Client: The target is a bacterial DUF4160 domain-containing protein.

Target sequence: MPTVQQIPGPYRLYFYSFDCTEPPHVHVQRERMVCKFWLDPLMLCDNHGFTPHELRKIRHLIERYNDHIMEAWYEHCGETPDYD

Starting nanobody sequence: DVQLVESGGGLVQPGGSLRLSCAASGFSIRINSAGWFRQAPGKEREFIGAISAYGGSTYYADSEQGRFTISRDNSKNTLYLQMNSLRPEDTAVYYCAKAVITYEDGRLSTNVDYWGQGTLVTVSS

Predicted structure:
């Protein structure tokens, strides 16, 4: 599971290797809490344990580091294919 | 170096049409979301709409009445705004922007990273 490096705070952002057939997304973990965000548009997909306040913090973090996270997705999965 | 350069603004009569262009450099619109905003005199900058990078989905402000269409040409790294049925209240400086599109609680919002310089559109008889 590649981890997105150099993201400040207590969160681990990562991808699963088999997720590359899905639209761009990121998994976020702190302790036992995990969530999944779609990246384009940015939208919560799943949440296990994070409060709404903490989800807003995570969302802001993803917005601020969006370019870095998207670049990490490309490095992991390859370029986005064109779709109709 | 990220740059966004709008063009195509000018004077147009009510009911007319105008197409604005936004040439992007320093980033790819194929992999970055982008949008259009405008600022009328004495008003705050308001969101018009945006296009997502993946899939090319378009999103418009609730106040839009279907008169404006956002598109892009990835080969030219250029974003477009087609404006139809123009009215005097559409008079504003129009900006393109590199932005993150977010859905939260059923609401669309944007976080702008970079603004273009703006292009003036005047709708007057």

Consultant: Every structure and outcome here is predicted, and none rests on a binding measurement.

Client: Numbering each chain sequentially, what does Asn111Arg do in the binder's CDR3?

Consultant: It is predicted to leave the stability of the complex about the same. Asn111 only grazes the target's Glu63, whereas arginine lies against both Glu63 and Arg64. With one acidic and one basic neighbour, any attraction may be offset by repulsion. The starting design remains the template, meaning the best design so far, on which the next step is built.

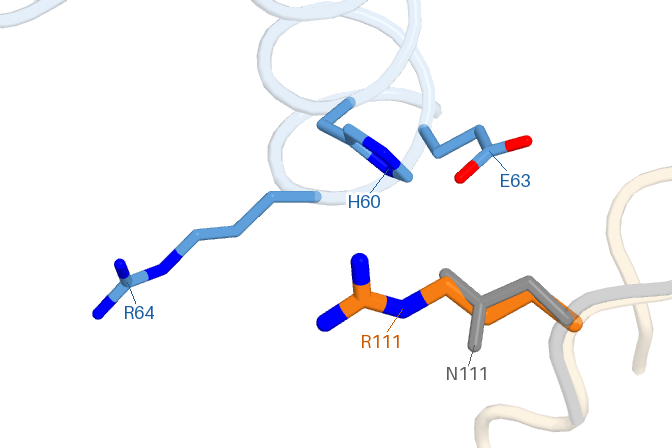
Asn111Arg beside target His60, Glu63 and Arg64, with the old side chain in gray, the new one in orange and target residues in blue. In every panel, a dashed line is a polar contact in that particular model; the text counts only contacts that most of the models share.

Client: What about Tyr59Met in CDR2?

Consultant: That substitution is predicted to destabilize the complex. Tyr59 rests on the target's Pro41, and with methionine the binder has no reliable placement. Aromatic rings often sit well against proline, and a flexible chain is probably a poor replacement for that flat surface.

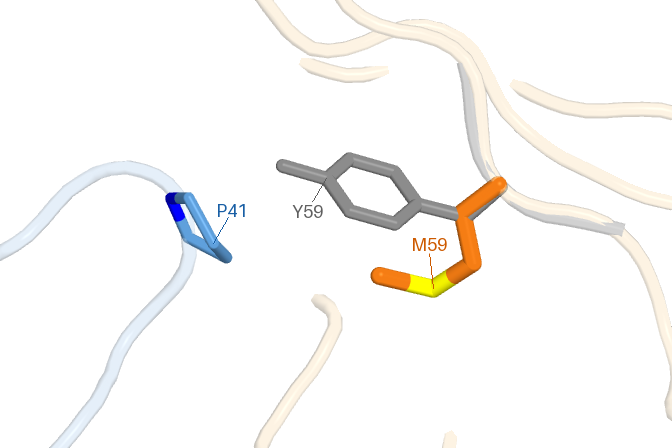
Tyr59Met near target Pro41, overlaid on the template's pose.

Client: And Ser52Lys, in the same loop?

Consultant: The prediction is a less stable complex. The small Ser52 fits against the target's Asp40. Lysine might look like a natural partner for that acid, but the variant yields no trustworthy bound structure. There may be too little room for a long side chain.

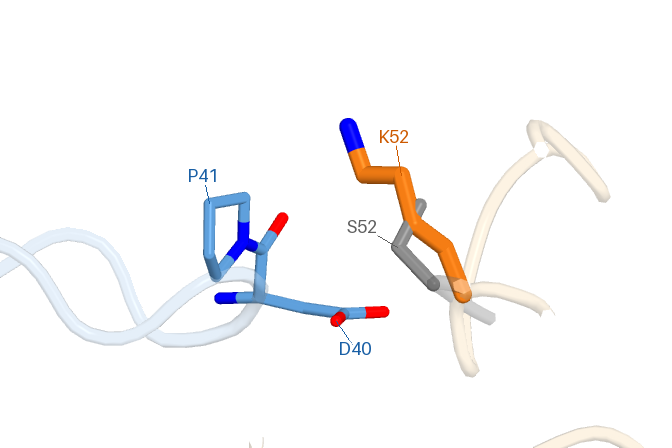
Ser52Lys with target Asp40 and Pro41.

Client: How does Tyr54Arg fare?

Consultant: It is predicted to destabilize the complex. In CDR2, Tyr54 lies against the target's Pro24 and Thr80 while its backbone hydrogen-bonds to Asp40. The arginine variant's position is uncertain, so I can only infer that a flexible, charged side chain suits this patch less well than the ring.

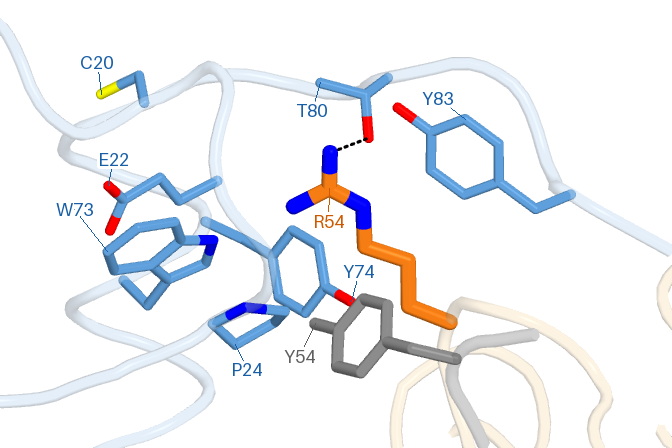
Tyr54Arg among target residues including Glu22, Pro24, Tyr74 and Thr80.

Client: Suppose two neighbours change together, as in Ala53Arg + Tyr54Phe.

Consultant: Destabilization is predicted for the pair. In the template, both positions hydrogen-bond through their backbones to the target's Asp40; in the variant, no contacts can be assigned with confidence. Phenylalanine keeps the ring, while arginine adds much bulk where the loop comes close to the target. Crowding is plausible, but this step cannot separate the two effects.

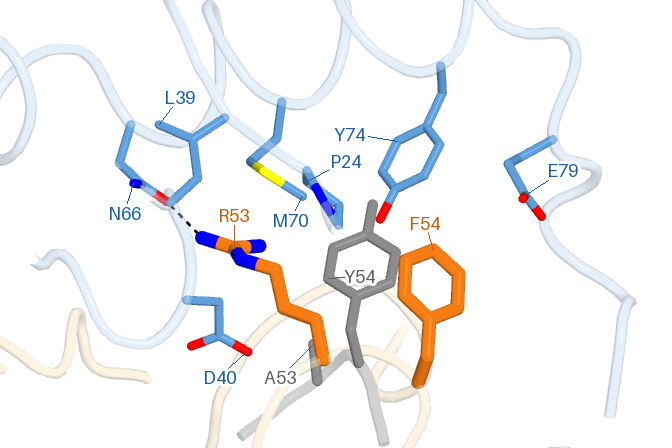
Ala53Arg + Tyr54Phe with target residues including Pro24, Asp40, Met70 and Tyr74.

Client: What happens with Tyr54Val + Tyr103Trp?

Consultant: Predicted stability is essentially unchanged, and the template stays. Val54 keeps the backbone bond to the target's Asp40 and the contact with Pro24, trading Thr80 for packing against Asp40 and Tyr74. In CDR3, Trp103 does what tyrosine does, covering the target's Pro41 and Met43 and pairing backbone to backbone with Leu42. At least in this combination, other hydrophobic side chains seem able to stand in for both tyrosines.

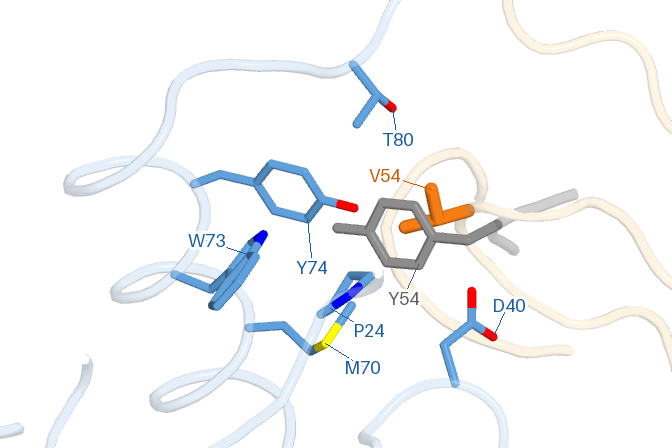
Tyr54Val with target residues including Pro24, Asp40, Tyr74 and Thr80.

Client: And Ser52Glu?

Consultant: This one is predicted to destabilize the complex severely. Where serine sits against the target's Asp40, glutamate would put a second negative charge, and no convincing binding mode emerges. Since lysine also does poorly, size is the likely shared problem, with repulsion perhaps adding to it here.

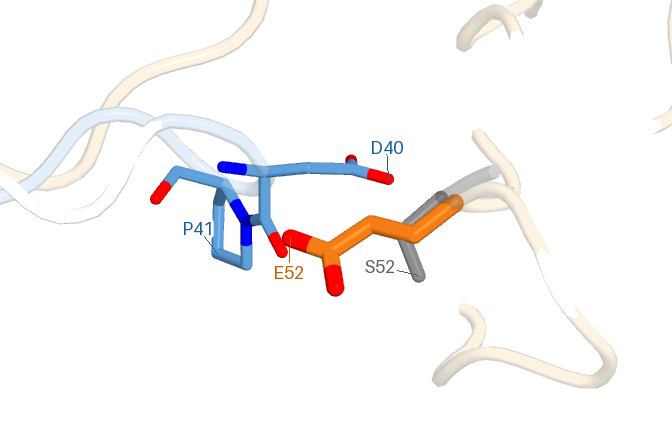
Ser52Glu superimposed on the template's pose, beside target Asp40 and Pro41.

Client: What does Ile31Val + Asn111Asp give?

Consultant: A large predicted loss of stability. Ile31, in CDR1, leans on the target's Tyr74, and Asn111 sits at the edge of its Glu63. The variant cannot be placed reliably. Valine may shorten a useful hydrophobic contact, and aspartate may be repelled by the glutamate, but either or both could be responsible.

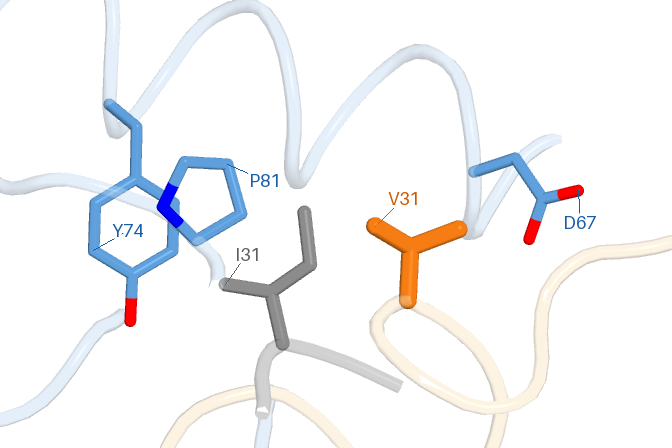
Ile31Val with target Asp67, Tyr74 and Pro81.

Client: How about Ala53Leu + Asn111Met?

Consultant: Together they are predicted to destabilize the complex strongly. Neither Ala53's backbone bond to target Asp40 nor Asn111's faint contact with target Glu63 can be followed into the variant, whose structure is too uncertain. As in the earlier pair, a larger residue at binder position 53 accompanies a loss, which suggests a tight space without proving it.

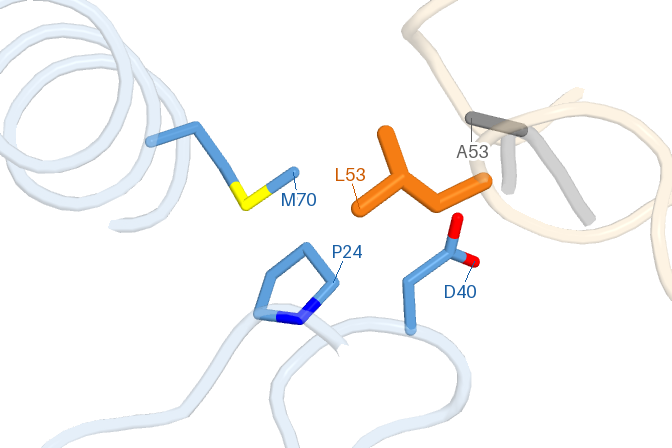
Ala53Leu overlaid on the template's pose, with target Pro24, Asp40 and Met70.

Client: What is the effect of Tyr54Leu + Ile101Trp?

Consultant: The complex is predicted to be destabilized, with no dependable bound arrangement. In the template's CDR3, Ile101 touches the target's Pro41 and forms a main-chain hydrogen bond with Leu42, on a strand. A bulky tryptophan could disturb that pairing, although leucine may also fit target Pro24 and Thr80 less well than Tyr54 does.

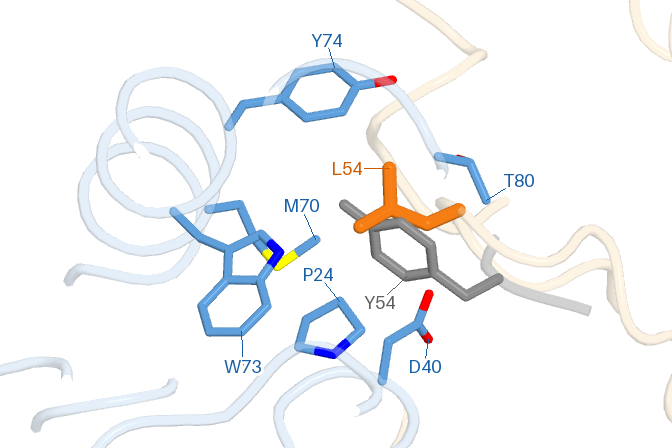
Tyr54Leu with target residues including Pro24, Asp40, Tyr74 and Thr80.

Client: And Arg30Ser + Tyr54Gly?

Consultant: This step is predicted to destabilize the complex. It removes the CDR1 arginine that forms a salt bridge with the target's Glu79, along with the ring that meets its Pro24 and Thr80. Glycine may also loosen CDR2. How the variant would sit is unclear, and the loss cannot be assigned to one substitution.

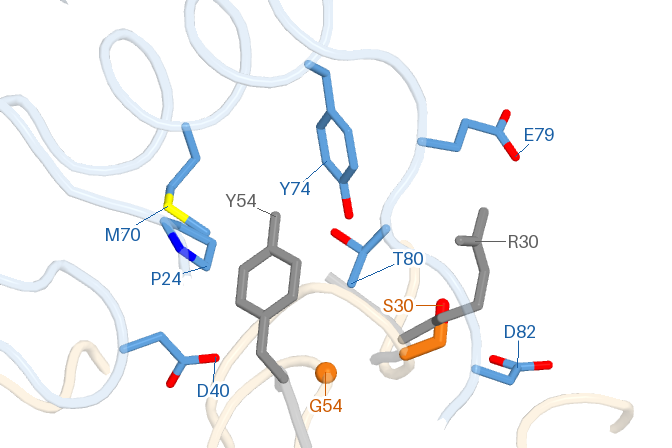
Arg30Ser + Tyr54Gly on the template's pose, with target residues including Pro24, Glu79 and Thr80.

Client: Within CDR3, what about Ile101Tyr + Tyr103Leu?

Consultant: Marked destabilization is predicted. Binder residues 101 and 103 both hydrogen-bond to the backbone of the target's Leu42, and between them their side chains cover Pro41 and Met43. The variant has no credible docked structure. Shifting the aromatic bulk from 103 to 101 may spoil the fit along this strand.

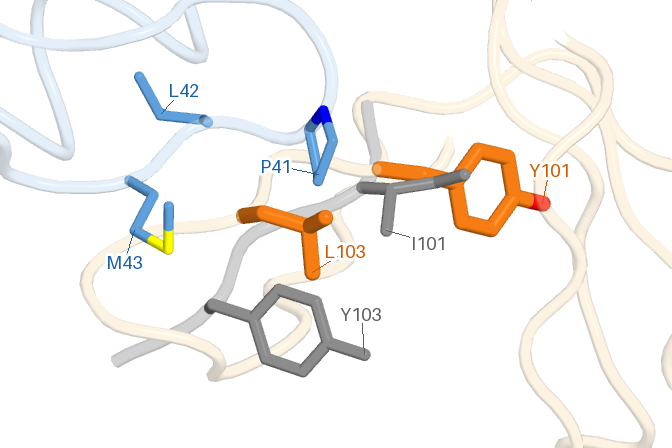
Ile101Tyr + Tyr103Leu laid over the template's pose, beside target Pro41, Leu42 and Met43.

Client: What comes of Asn32Tyr + Val100Ile?

Consultant: The pair is predicted to stabilize the complex greatly, and this variant becomes the template. In CDR1, Asn32 hardly reaches the target's Asp67, whereas Tyr32 hydrogen-bonds to that residue's backbone and packs against both Asp67 and Met70. In CDR3, Ile100 keeps valine's contacts with target Leu42 and Asn66 and adds Glu63. Both larger side chains appear to fill space along the target's helical surface, though this step alone does not show what each contributes.

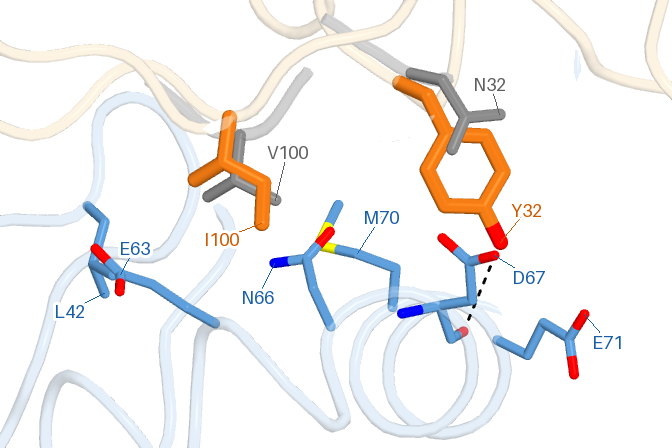
Asn32Tyr + Val100Ile with target residues including Leu42, Glu63, Asn66, Asp67 and Met70.

Client: On that template, what does Tyr54Lys + Asn111Tyr do?

Consultant: It is predicted to destabilize the complex sharply. Tyr54 now rests on the target's Pro23 and Pro24, still with its backbone bond to Asp40, and Asn111 just brushes target Glu63. The variant's contacts are too uncertain to read. A poor match between lysine and the prolines would echo the arginine result at 54, but the added bulk at 111 could matter too.

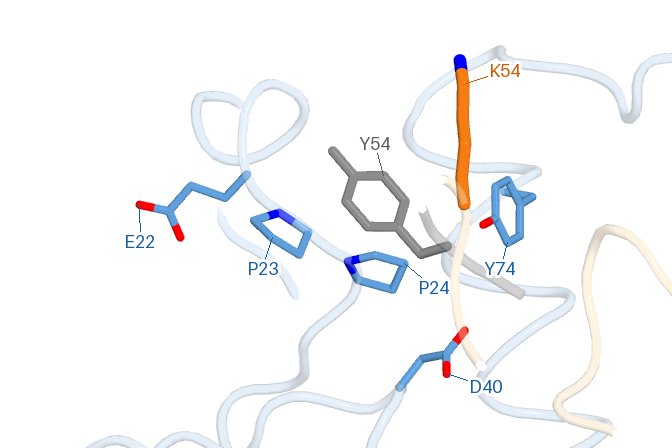
Tyr54Lys overlaid on the template's pose, with target residues including Pro23, Pro24 and Asp40.

Client: And Tyr32Trp + Ile100Gln?

Consultant: The predicted effect is destabilizing. Trp32 still covers the target's Asp67 and Met70 and extends to Glu71, but the hydrogen bond to the Asp67 backbone is gone. Gln100 retains target Glu63 and Asn66 while losing Leu42. Extra ring surface apparently fails to make up for the missing bond, the missing hydrophobic contact, or both.

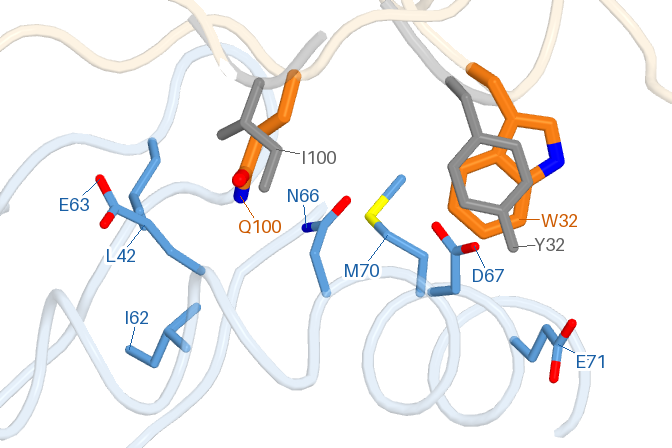
Tyr32Trp + Ile100Gln with target residues including Leu42, Glu63, Asp67, Met70 and Glu71.

Client: How does Tyr54Phe + Asn111Thr compare with the template?

Consultant: It is predicted to make the complex less stable. Phe54 preserves the contacts with target Pro23, Pro24 and Asp40 and adds Thr80 and Tyr83. Thr111, like asparagine, only skims target Glu63. Elsewhere, the binder's Tyr32 loses its hydrogen bond to the Asp67 backbone. That indirect change may explain the result, and it shows why the unchanged loops also deserve a look.

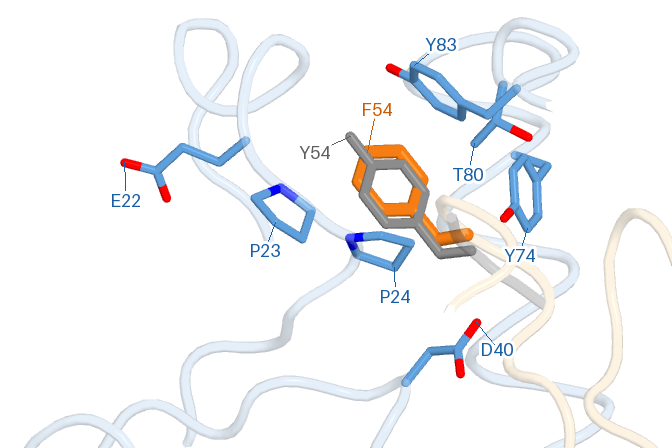
Tyr54Phe with target residues including Pro23, Pro24, Thr80 and Tyr83.

Client: What about Tyr103Ile on its own?

Consultant: It is predicted to stabilize the complex, so it joins Tyr32 and Ile100 in the template. Like tyrosine, Ile103 lies on the target's Pro41 and Met43 and pairs with the backbone of Leu42, so the contacts do not explain the gain. Possibly the beta-branched isoleucine favors the extended backbone needed for strand pairing.

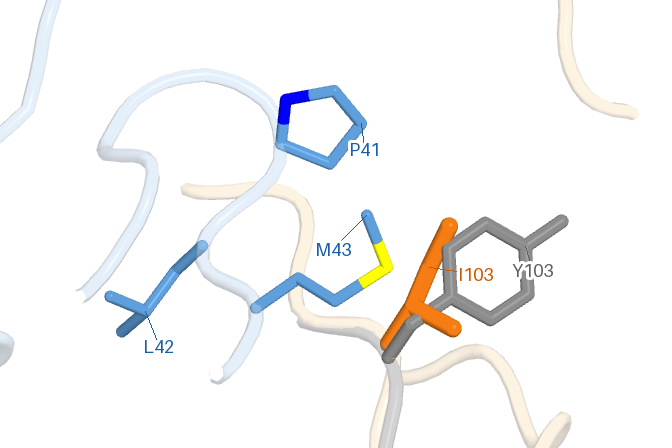
Tyr103Ile beside target Pro41, Leu42 and Met43.

Client: And Tyr32Asn?

Consultant: Returning to asparagine is predicted to destabilize the complex, so tyrosine stays. The hydrogen bond to the target's Asp67 backbone and the packing against Asp67 and Met70 give way to a glancing touch on Asp67. Because only one residue changes, this step shows that Tyr32 contributes in its own right. The separate value of Ile100 remains unknown.

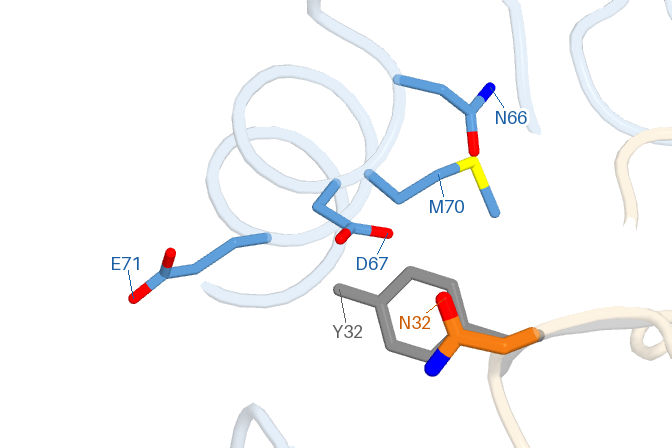
Tyr32Asn with target Asn66, Asp67, Met70 and Glu71.

Client: What does Tyr54Phe + Ile101Leu do?

Consultant: A strongly destabilized complex is predicted. Phe54 keeps target Pro24 and the backbone bond to Asp40, but leaves Pro23 and packs against Asp40, Met70, Tyr74 and Thr80. Leu101 reproduces isoleucine's contacts with target Pro41 and Leu42. Further off, the binder's Tyr32 gains a hydrogen bond to target Glu71, while its Ile100 and Glu104 stop packing against target Leu42 and Arg59, respectively. The new contacts may come at the cost of a poorer seat for CDR3, though neither substitution can be singled out.

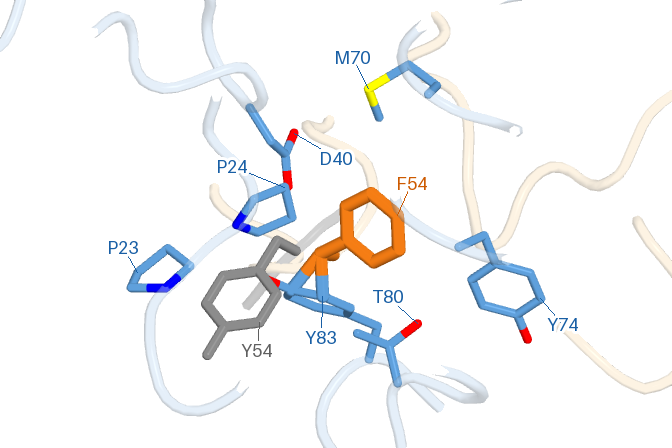
Tyr54Phe with target residues including Pro23, Pro24, Asp40, Met70 and Tyr74.

Client: Which design ranks highest overall?

Consultant: The one carrying Asn32Tyr + Val100Ile + Tyr103Ile. It is predicted to form a far more stable complex than the starting design, and its interface is modelled with confidence.

Final sequence: DVQLVESGGGLVQPGGSLRLSCAASGFSIRIYSAGWFRQAPGKEREFIGAISAYGGSTYYADSEQGRFTISRDNSKNTLYLQMNSLRPEDTAVYYCAKAIITIEDGRLSTNVDYWGQGTLVTVSS

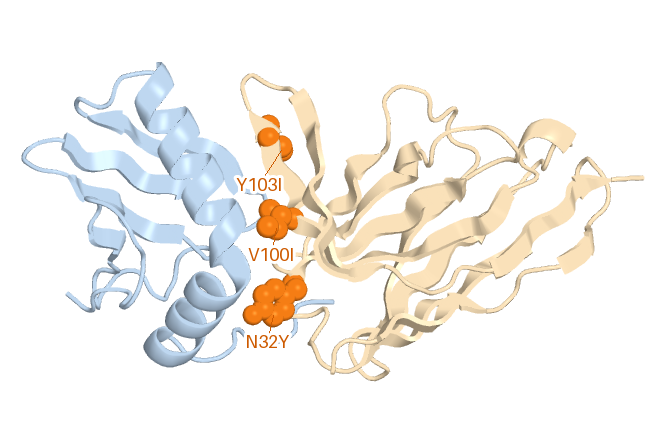
The whole final complex, with the target in pale blue, the binder in pale orange and the side chains of Tyr32, Ile100 and Ile103 as orange spheres.

Client: So what does this target want from a binder?

Consultant: The predictions favor a CDR3 that pairs with the target's backbone at Leu42, with isoleucines at binder positions 101 and 103 covering Pro41 and Met43. Along the helical surface, they favor tyrosine at binder position 32, which both packs and hydrogen-bonds to the target's Asp67 backbone, accompanied by a hydrophobic isoleucine at 100.

Around the target's Asp40, the best design has small binder residues at 33, 52 and 53, while its Tyr54 and Tyr59 lie on target prolines and its Ile31 meets target Met70 and Tyr74. Salt bridges complete the modelled interface, joining binder Arg30, Lys98 and Glu104 to target Asp82, Asp67 and Arg59, respectively.

On the binder, the predictions argue against long charged side chains at 52, arginine at 54, methionine at 59 and asparagine at 32. Bulk at 53 and aromatic rings at 101 also look unfavorable, although that evidence comes only from paired substitutions. Added contacts seem to help only when the existing hydrogen bonds and the packing around the target's Leu42 are preserved.